The starting design is a 63-residue minibinder that rests mainly through its second helix on pyridoxamine 5'-phosphate oxidase from Micrococcales. Every structure and binding outcome here is computed, and none was measured.

Target: MAESADDPTDDAELARRVLDDGRYLVLATADGDGNPWPTPVWFAREGRELVWVSRLGTRHSSNVVARSAVGVVVFETPVPVDGRPRAVYAEASAGEVPEPDRERCLAIFDRRSRAEGLGPWPVERVVAPAELRLFHAVVSRFFVLEPDRDVRREVELDL

Starting design: GDEEKEELLREARELLEKKKNGEDSAEVRFEYMQILMDAAENFGDDEEFTQEMQAIFDEFEKS

Modelled complex:
Amino acid sequence: MAESADDPTDDAELARRVLDDGRYLVLATADGDGNPWPTPVWFAREGRELVWVSRLGTRHSSNVVARSAVGVVVFETPVPVDGRPRAVYAEASAGEVPEPDRERCLAIFDRRSRAEGLGPWPVERVVAPAELRLFHAVVSRFFVLEPDRDVRREVELDL
Amino acid sequence: GDEEKEELLREARELLEKKKNGEDSAEVRFEYMQILMDAAENFGDDEEFTQEMQAIFDEFEKS
Repeated sequence: MAESADDPTDDAELARRVLDDGRYLVLATADGDGNPWPTPVWFAREGRELVWVSRLGTRHSSNVVARSAVGVVVFETPVPVDGRPRAVYAEASAGEVPEPDRERCLAIFDRRSRAEGLGPWPVERVVAPAELRLFHAVVSRFFVLEPDRDVRREVELDL
Repeated sequence: GDEEKEELLREARELLEKKKNGEDSAEVRFEYMQILMDAAENFGDDEEFTQEMQAIFDEFEKS
């Protein structure tokens, strides 16, 4: 069914589809001096919460410890050069998942990753002495890119 | 340092051996990608190390 390009419902549905179909997000981090670093991470999502695992001491992990404010993009590929790539951008706060939330966030990650043949994810896989740690980003604002403009439009998801 | 690089190489070779022995699972591939990310982020400007990791990766893809 055809709808207006400016319909907020279309934007929210587009954003949800891109997020649900996406397997990797690009995490934009910065160190304490503001030096930027982008990293793709395989992620799971529930609502506004994005969850992934990373090895201790990776640059993006160190950056989120130094600065919790991160940017996120999830975009479709492959897209023909004359196609319209769809993307969701987000502003978020990232960090290692604190102990009280660890089992809940592992369940989020386990649901997506089990379909890919990963798991199970007991806590022992993401705490010392294991190399992996559990991270999350809590999104404050989601945006979609306006195809005909150089402007991102904010969308409301899961409300 | 050199010890961290050697550990990453050892881990990568262990995963390569698993794949060569028929353990080509999502878990093996996921762990390998985690090691590649760590290596690239921390030591990507070390040409000798990067060449060694690339050789292991090339063999991993073929096996």

Along that helix, binder E27 forms a salt bridge with target R125, F30 lies against target V53, L118 and W121, and M37 covers target T39 and P40. Binder E41 hydrogen-bonds to target W37, T39 and H60 and to the backbone of R59 and H60. Binder D38 and, from the first helix, E11 both pair with target R55. This design is the first running best.

How would binding shift if the binder took on F30->A and I35->V?

Result: It would probably weaken greatly, and no reliable pose emerges. Alanine removes the ring that meets target V53, L118 and W121. Binder I35 only grazes target R55, so the lost ring is the likelier cause.

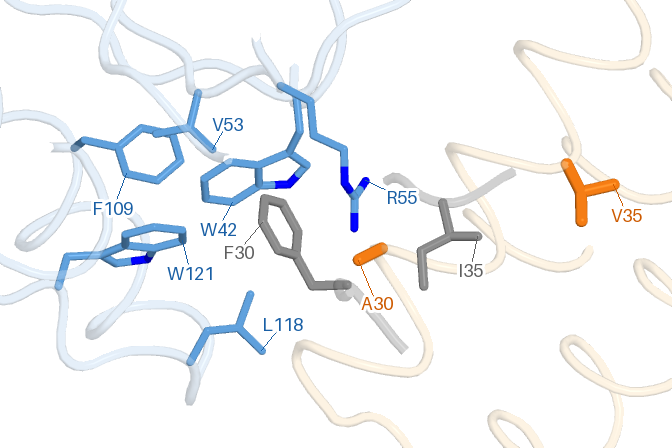
F30->A and I35->V near target V53, R55, L118 and W121, with old side chains gray, new ones orange and target residues blue. The close-ups each come from a single predicted structure, whose polar contacts are dashed; the description keeps to bonds found in a majority of the models.

Is the variant with E27->Q and E41->H predicted to be the better binder?

Result: No, predicted worse, with an uncertain placement. Glutamine lacks the charge that pairs with target R125, and histidine is unlikely to reproduce glutamate's hydrogen bonds around target H60. Either could matter.

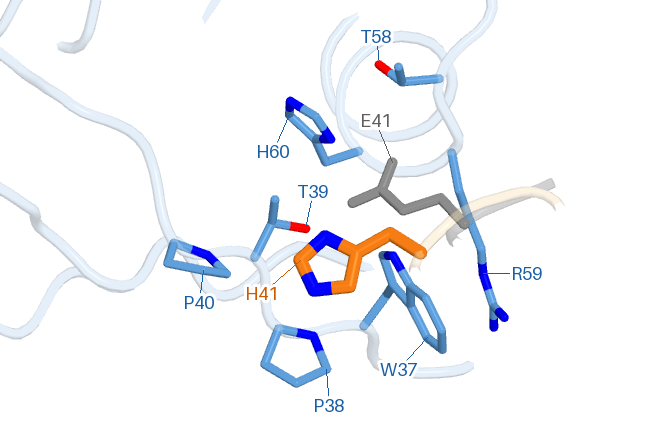
E41->H beside target W37, T39, R59 and H60.

What is the call on F30->I with N42->H: keep, cut or indifferent?

Result: Cut; predicted binding worsens sharply, and the model cannot settle on a pose. Isoleucine is hydrophobic but lacks phenylalanine's broad, flat face. Histidine may also disturb binder N42's hydrogen bond to the backbone of target G57.

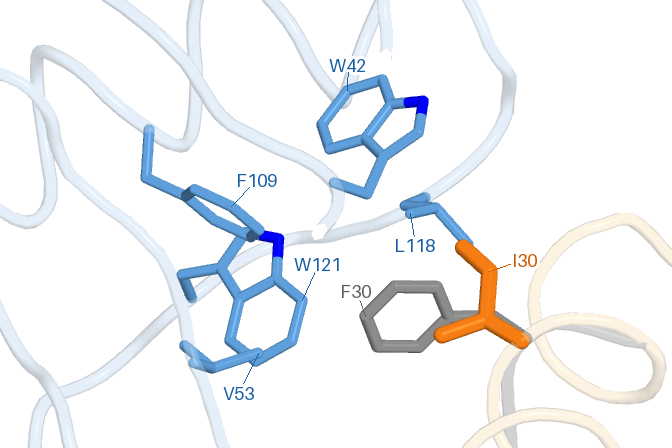
F30->I, overlaid on the earlier pose, near target V53, L118 and W121.

Compared with the running best, do F30->M and D38->F improve binding?

Result: No, modelled binding declines steeply, leaving no trustworthy pose. Flexible methionine replaces the rigid ring, while a bulky hydrophobe replaces an acid paired with target R55. Their effects cannot be separated.

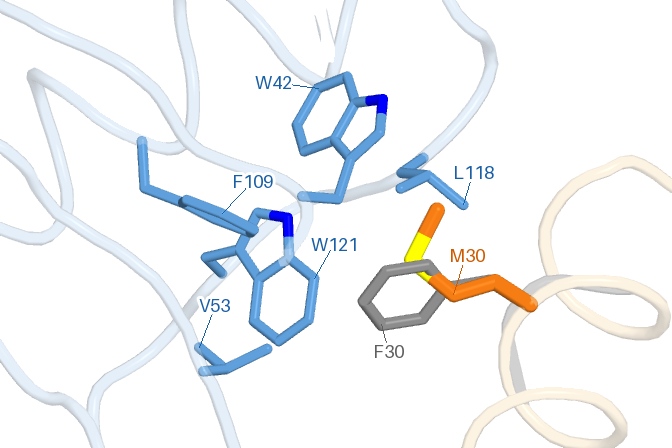
F30->M, overlaid on the earlier pose, near target V53, L118 and W121.

Do D2->S, Q34->E and D38->Q compromise binding?

Result: They don't; they are predicted to strengthen it, and this variant becomes the running best. Binder Q38 trades a salt bridge for a hydrogen bond to target R55 and lies against G57 and T58. Binder N42 gains a hydrogen bond to target R59's backbone. Binder E34 stays against target R55 but leaves L132, and position 2 makes no lasting contact. Glutamine's extra reach may suit this loop, though no swap is tested alone.

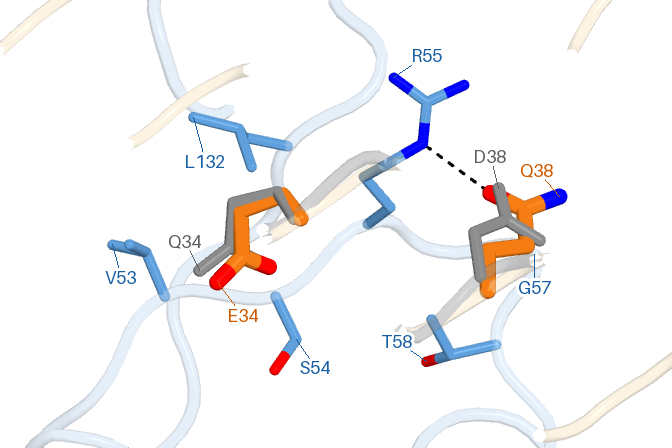
D38->Q and Q34->E near target R55, G57, T58 and L132.

Is binding lower or higher after M37->I and Q38->E?

Result: Lower, by prediction. Branched isoleucine only brushes target T39, P40 and H60, whereas methionine rests against T39 and P40. Binder E38 restores a salt bridge to target R55 but loses G57. The charge pair apparently does not make up for the looser fit.

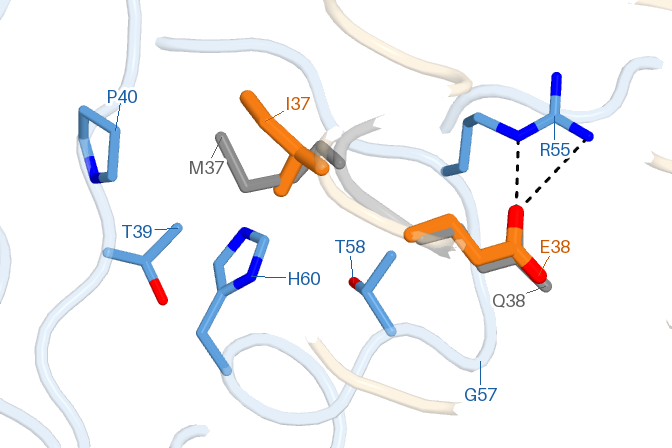
Q38->E and M37->I near target T39, P40, R55 and T58.

How would binding shift with E27->M and Q38->T?

Result: It would likely weaken greatly. Binder M27 lies against target G119, W121 and R125, and binder E31 takes over the salt bridge to R125. The shorter T38 still hydrogen-bonds to target R55 but loses G57, and binder A26 leaves target G117. These modest changes do not explain so large a drop.

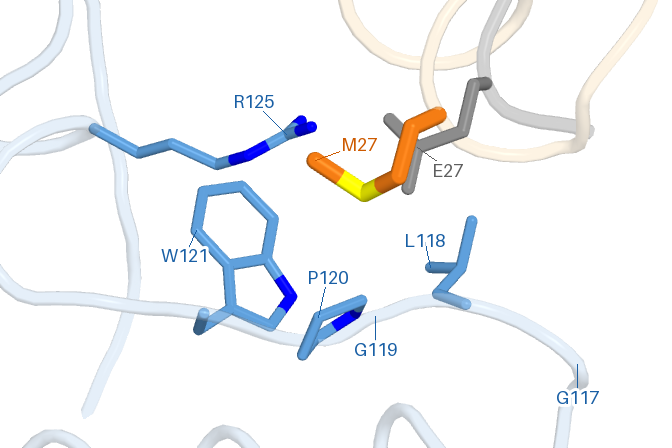
E27->M beside target G119, W121 and R125.

Is the variant with I35->N and E41->M predicted to bind better?

Result: No, predicted far worse, with no dependable pose. Methionine cannot replace the carboxylate's hydrogen bonds to target W37, T39 and H60. That probably matters more than altering binder I35's faint contact with target R55.

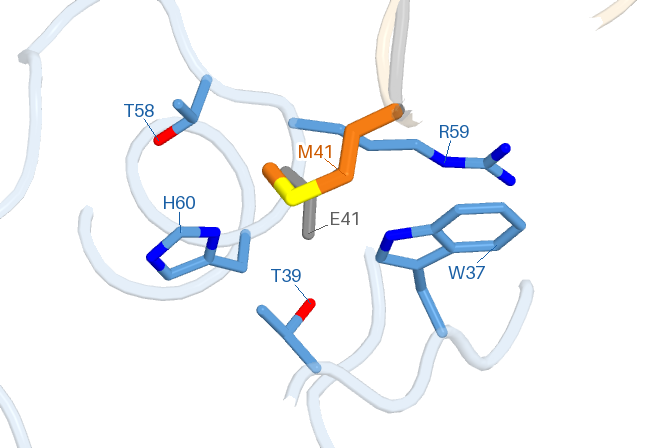
E41->M, overlaid on the earlier pose, near target W37, T39, R59 and H60.

Keep, cut or indifferent on F30->L with N42->Q?

Result: Cut; computed binding falls a long way, and the placement is unresolved. Leucine may fill the patch at target V53, L118 and W121 less well than a ring. The longer glutamine may also miss the backbone of target G57 and R59.

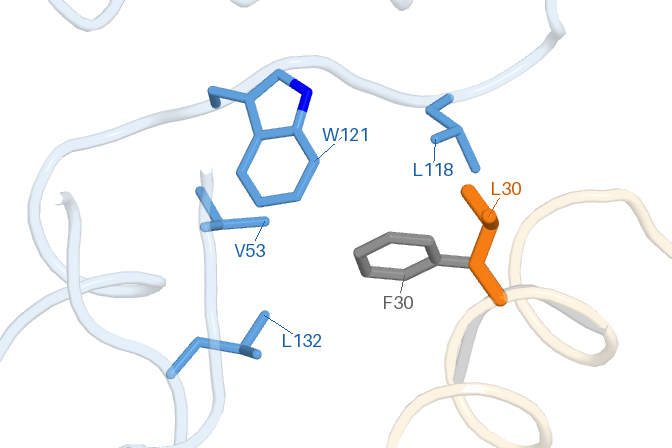
F30->L, overlaid on the earlier pose, near target V53, L118 and W121.

Do E4->D, F30->H and E34->Y improve on the running best?

Result: No, expected binding declines greatly, without a credible pose. Histidine keeps a ring at binder position 30, but a smaller, polar one facing hydrophobic partners. Tyrosine adds bulk beside target R55, while binder E4 only skims target G57.

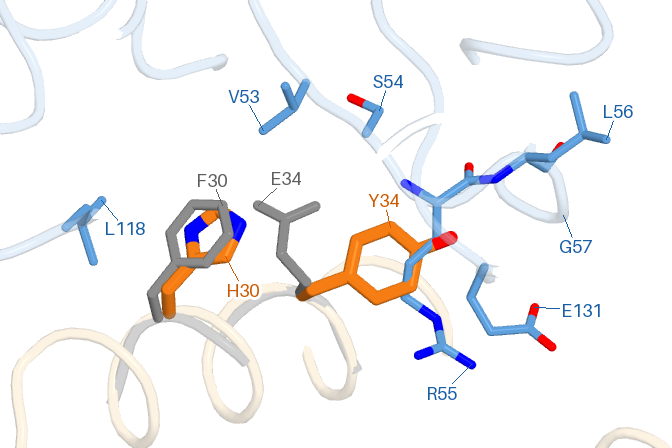
F30->H and E34->Y, overlaid on the earlier pose, near target V53, R55 and L118.

Do M37->Y and E41->H compromise binding?

Result: Yes, severely in the prediction, which finds no clear pose. Tyrosine may crowd target T39 and P40, and histidine again removes the carboxylate that bonds around target H60.

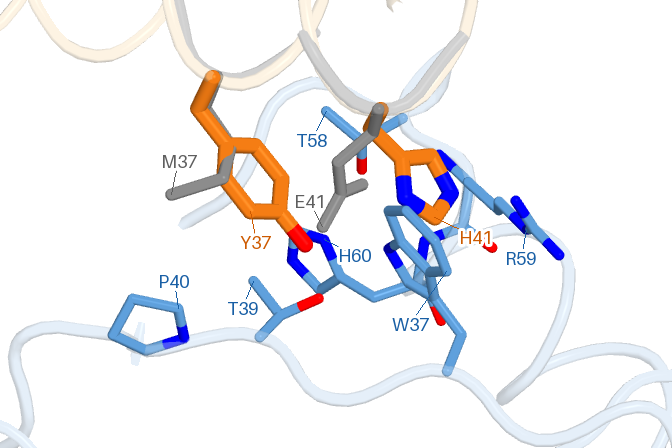
E41->H and M37->Y, overlaid on the earlier pose, near target W37, T39, P40 and H60.

Is binding lower or higher after E27->A and E31->D?

Result: Predicted higher, and both swaps join the running best. Binder A27 hardly reaches target R125, but D31, one turn along the helix, now supplies the salt bridge. Binder E34 regains target L132, although contacts with target G117, L118 and P40 are lost. Position 31 may simply be a better place for the acid.

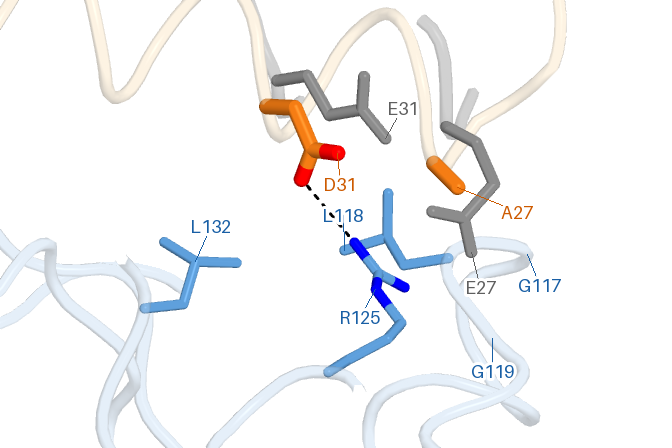
E27->A and E31->D near target L118, G119 and R125.

How would binding shift with L8->F, E11->S and F30->V?

Result: It would probably weaken drastically, and no pose is convincing. Valine is likely too small to span target V53, W121 and L132 as the ring does here. Serine also forfeits a salt bridge to target R55, which binder L8 only grazes.

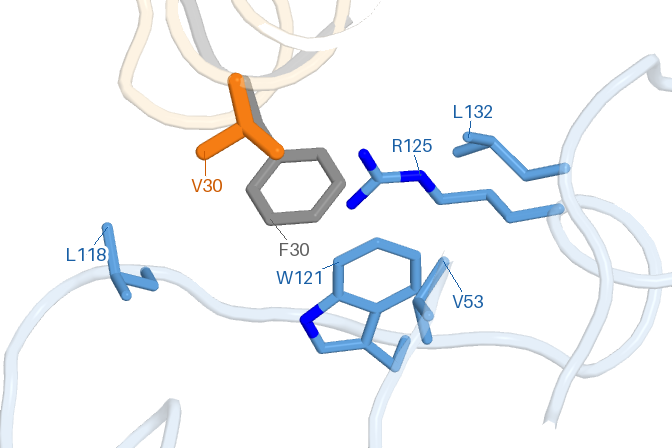
F30->V, overlaid on the earlier pose, near target V53, W121 and L132.

Is the variant with A27->M and Y32->F predicted to be the better binder?

Result: Yes, predicted better, and it becomes the running best. Binder M27 stretches across target L118, G119, W121 and R125, and binder F30 regains L118. Position 32 stays off the interface, so the added packing is the likelier cause. Methionine fared badly earlier alongside T38 and E31, which suggests that either T38 was responsible or M27 depends on its neighbors.

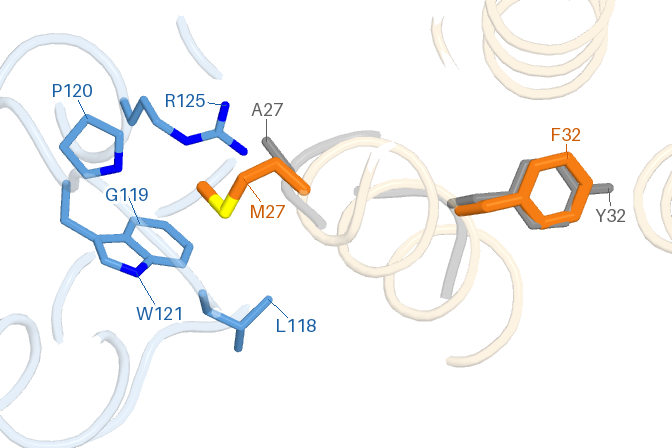
A27->M beside target L118, G119, W121 and R125.

What is the call on E11->D with E34->S?

Result: Indifferent; predicted binding is about flat, so the running best stands. Binder D11 keeps the salt bridge to target R55 and no longer sits close to the like-charged target E131. Binder S34 keeps target R55 but loses L132. The effects may be small or may cancel.

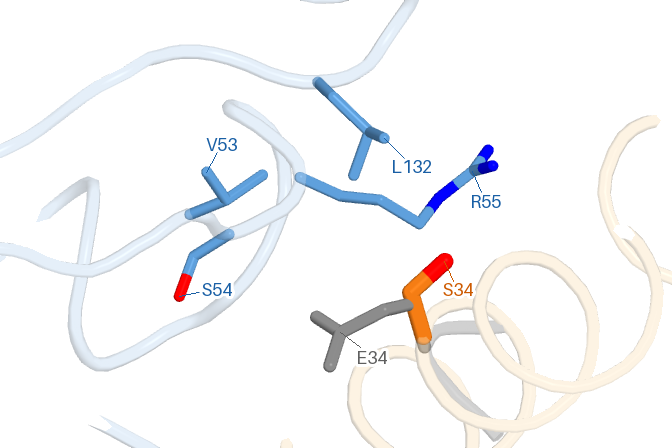
E34->S near target R55 and L132.

Do E34->Q, I35->Q and N42->Y improve binding over the running best?

Result: No, modelled binding declines sharply. Both glutamines preserve their positions' contacts. Binder Y42 lies against target T58 and R59 but gives up the hydrogen bond to R59's backbone. Meanwhile binder E41 loses its bonds to target W37, T39 and the backbone of H60, so the bulky tyrosine may be displacing its neighbor.

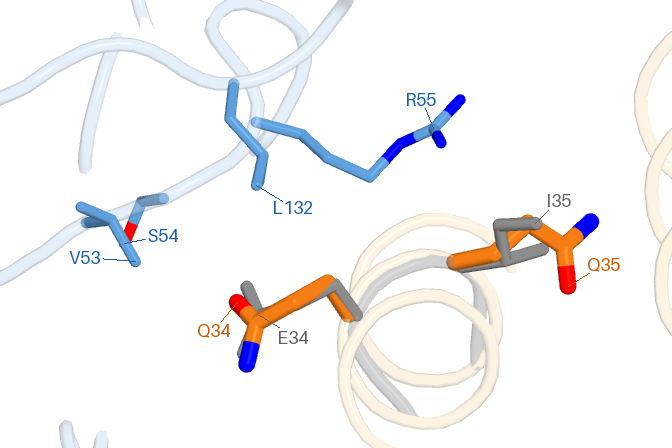
E34->Q and I35->Q near target R55 and L132.

The best design overall carries D2->S, E27->M, E31->D, Y32->F, Q34->E and D38->Q. It is predicted to bind far better than the start, with a confidently modelled interface.

Final design: GSEEKEELLREARELLEKKKNGEDSAMVRFDFMEILMQAAENFGDDEEFTQEMQAIFDEFEKS

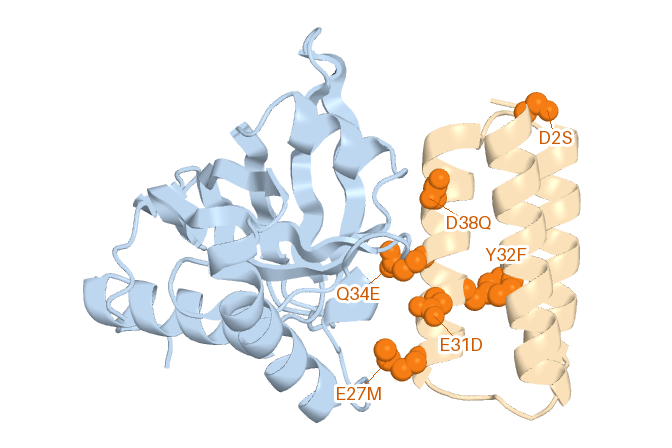
The final complex, with the target pale blue, the binder pale orange and side chains that differ from the start as orange spheres.

For this target, the predictions favor a binder helix with phenylalanine at 30, against target V53, L118 and W121, and glutamate at 41, bonding to target W37, T39, R59 and H60. Every variant replacing either fares worse, though always with other swaps present. They also favor methionines at binder 27 and 37 for packing, aspartate at 31 for target R125, and glutamine at 38 and asparagine at 42 for the target stretch from R55 to R59. Beside target R55, either acid appears to serve at binder 11, and position 34 tolerates serine. The swaps to avoid, by these predictions, are smaller or polar residues at 30, loss of the carboxylate at 41, and bulky rings at 37, 38 or 42.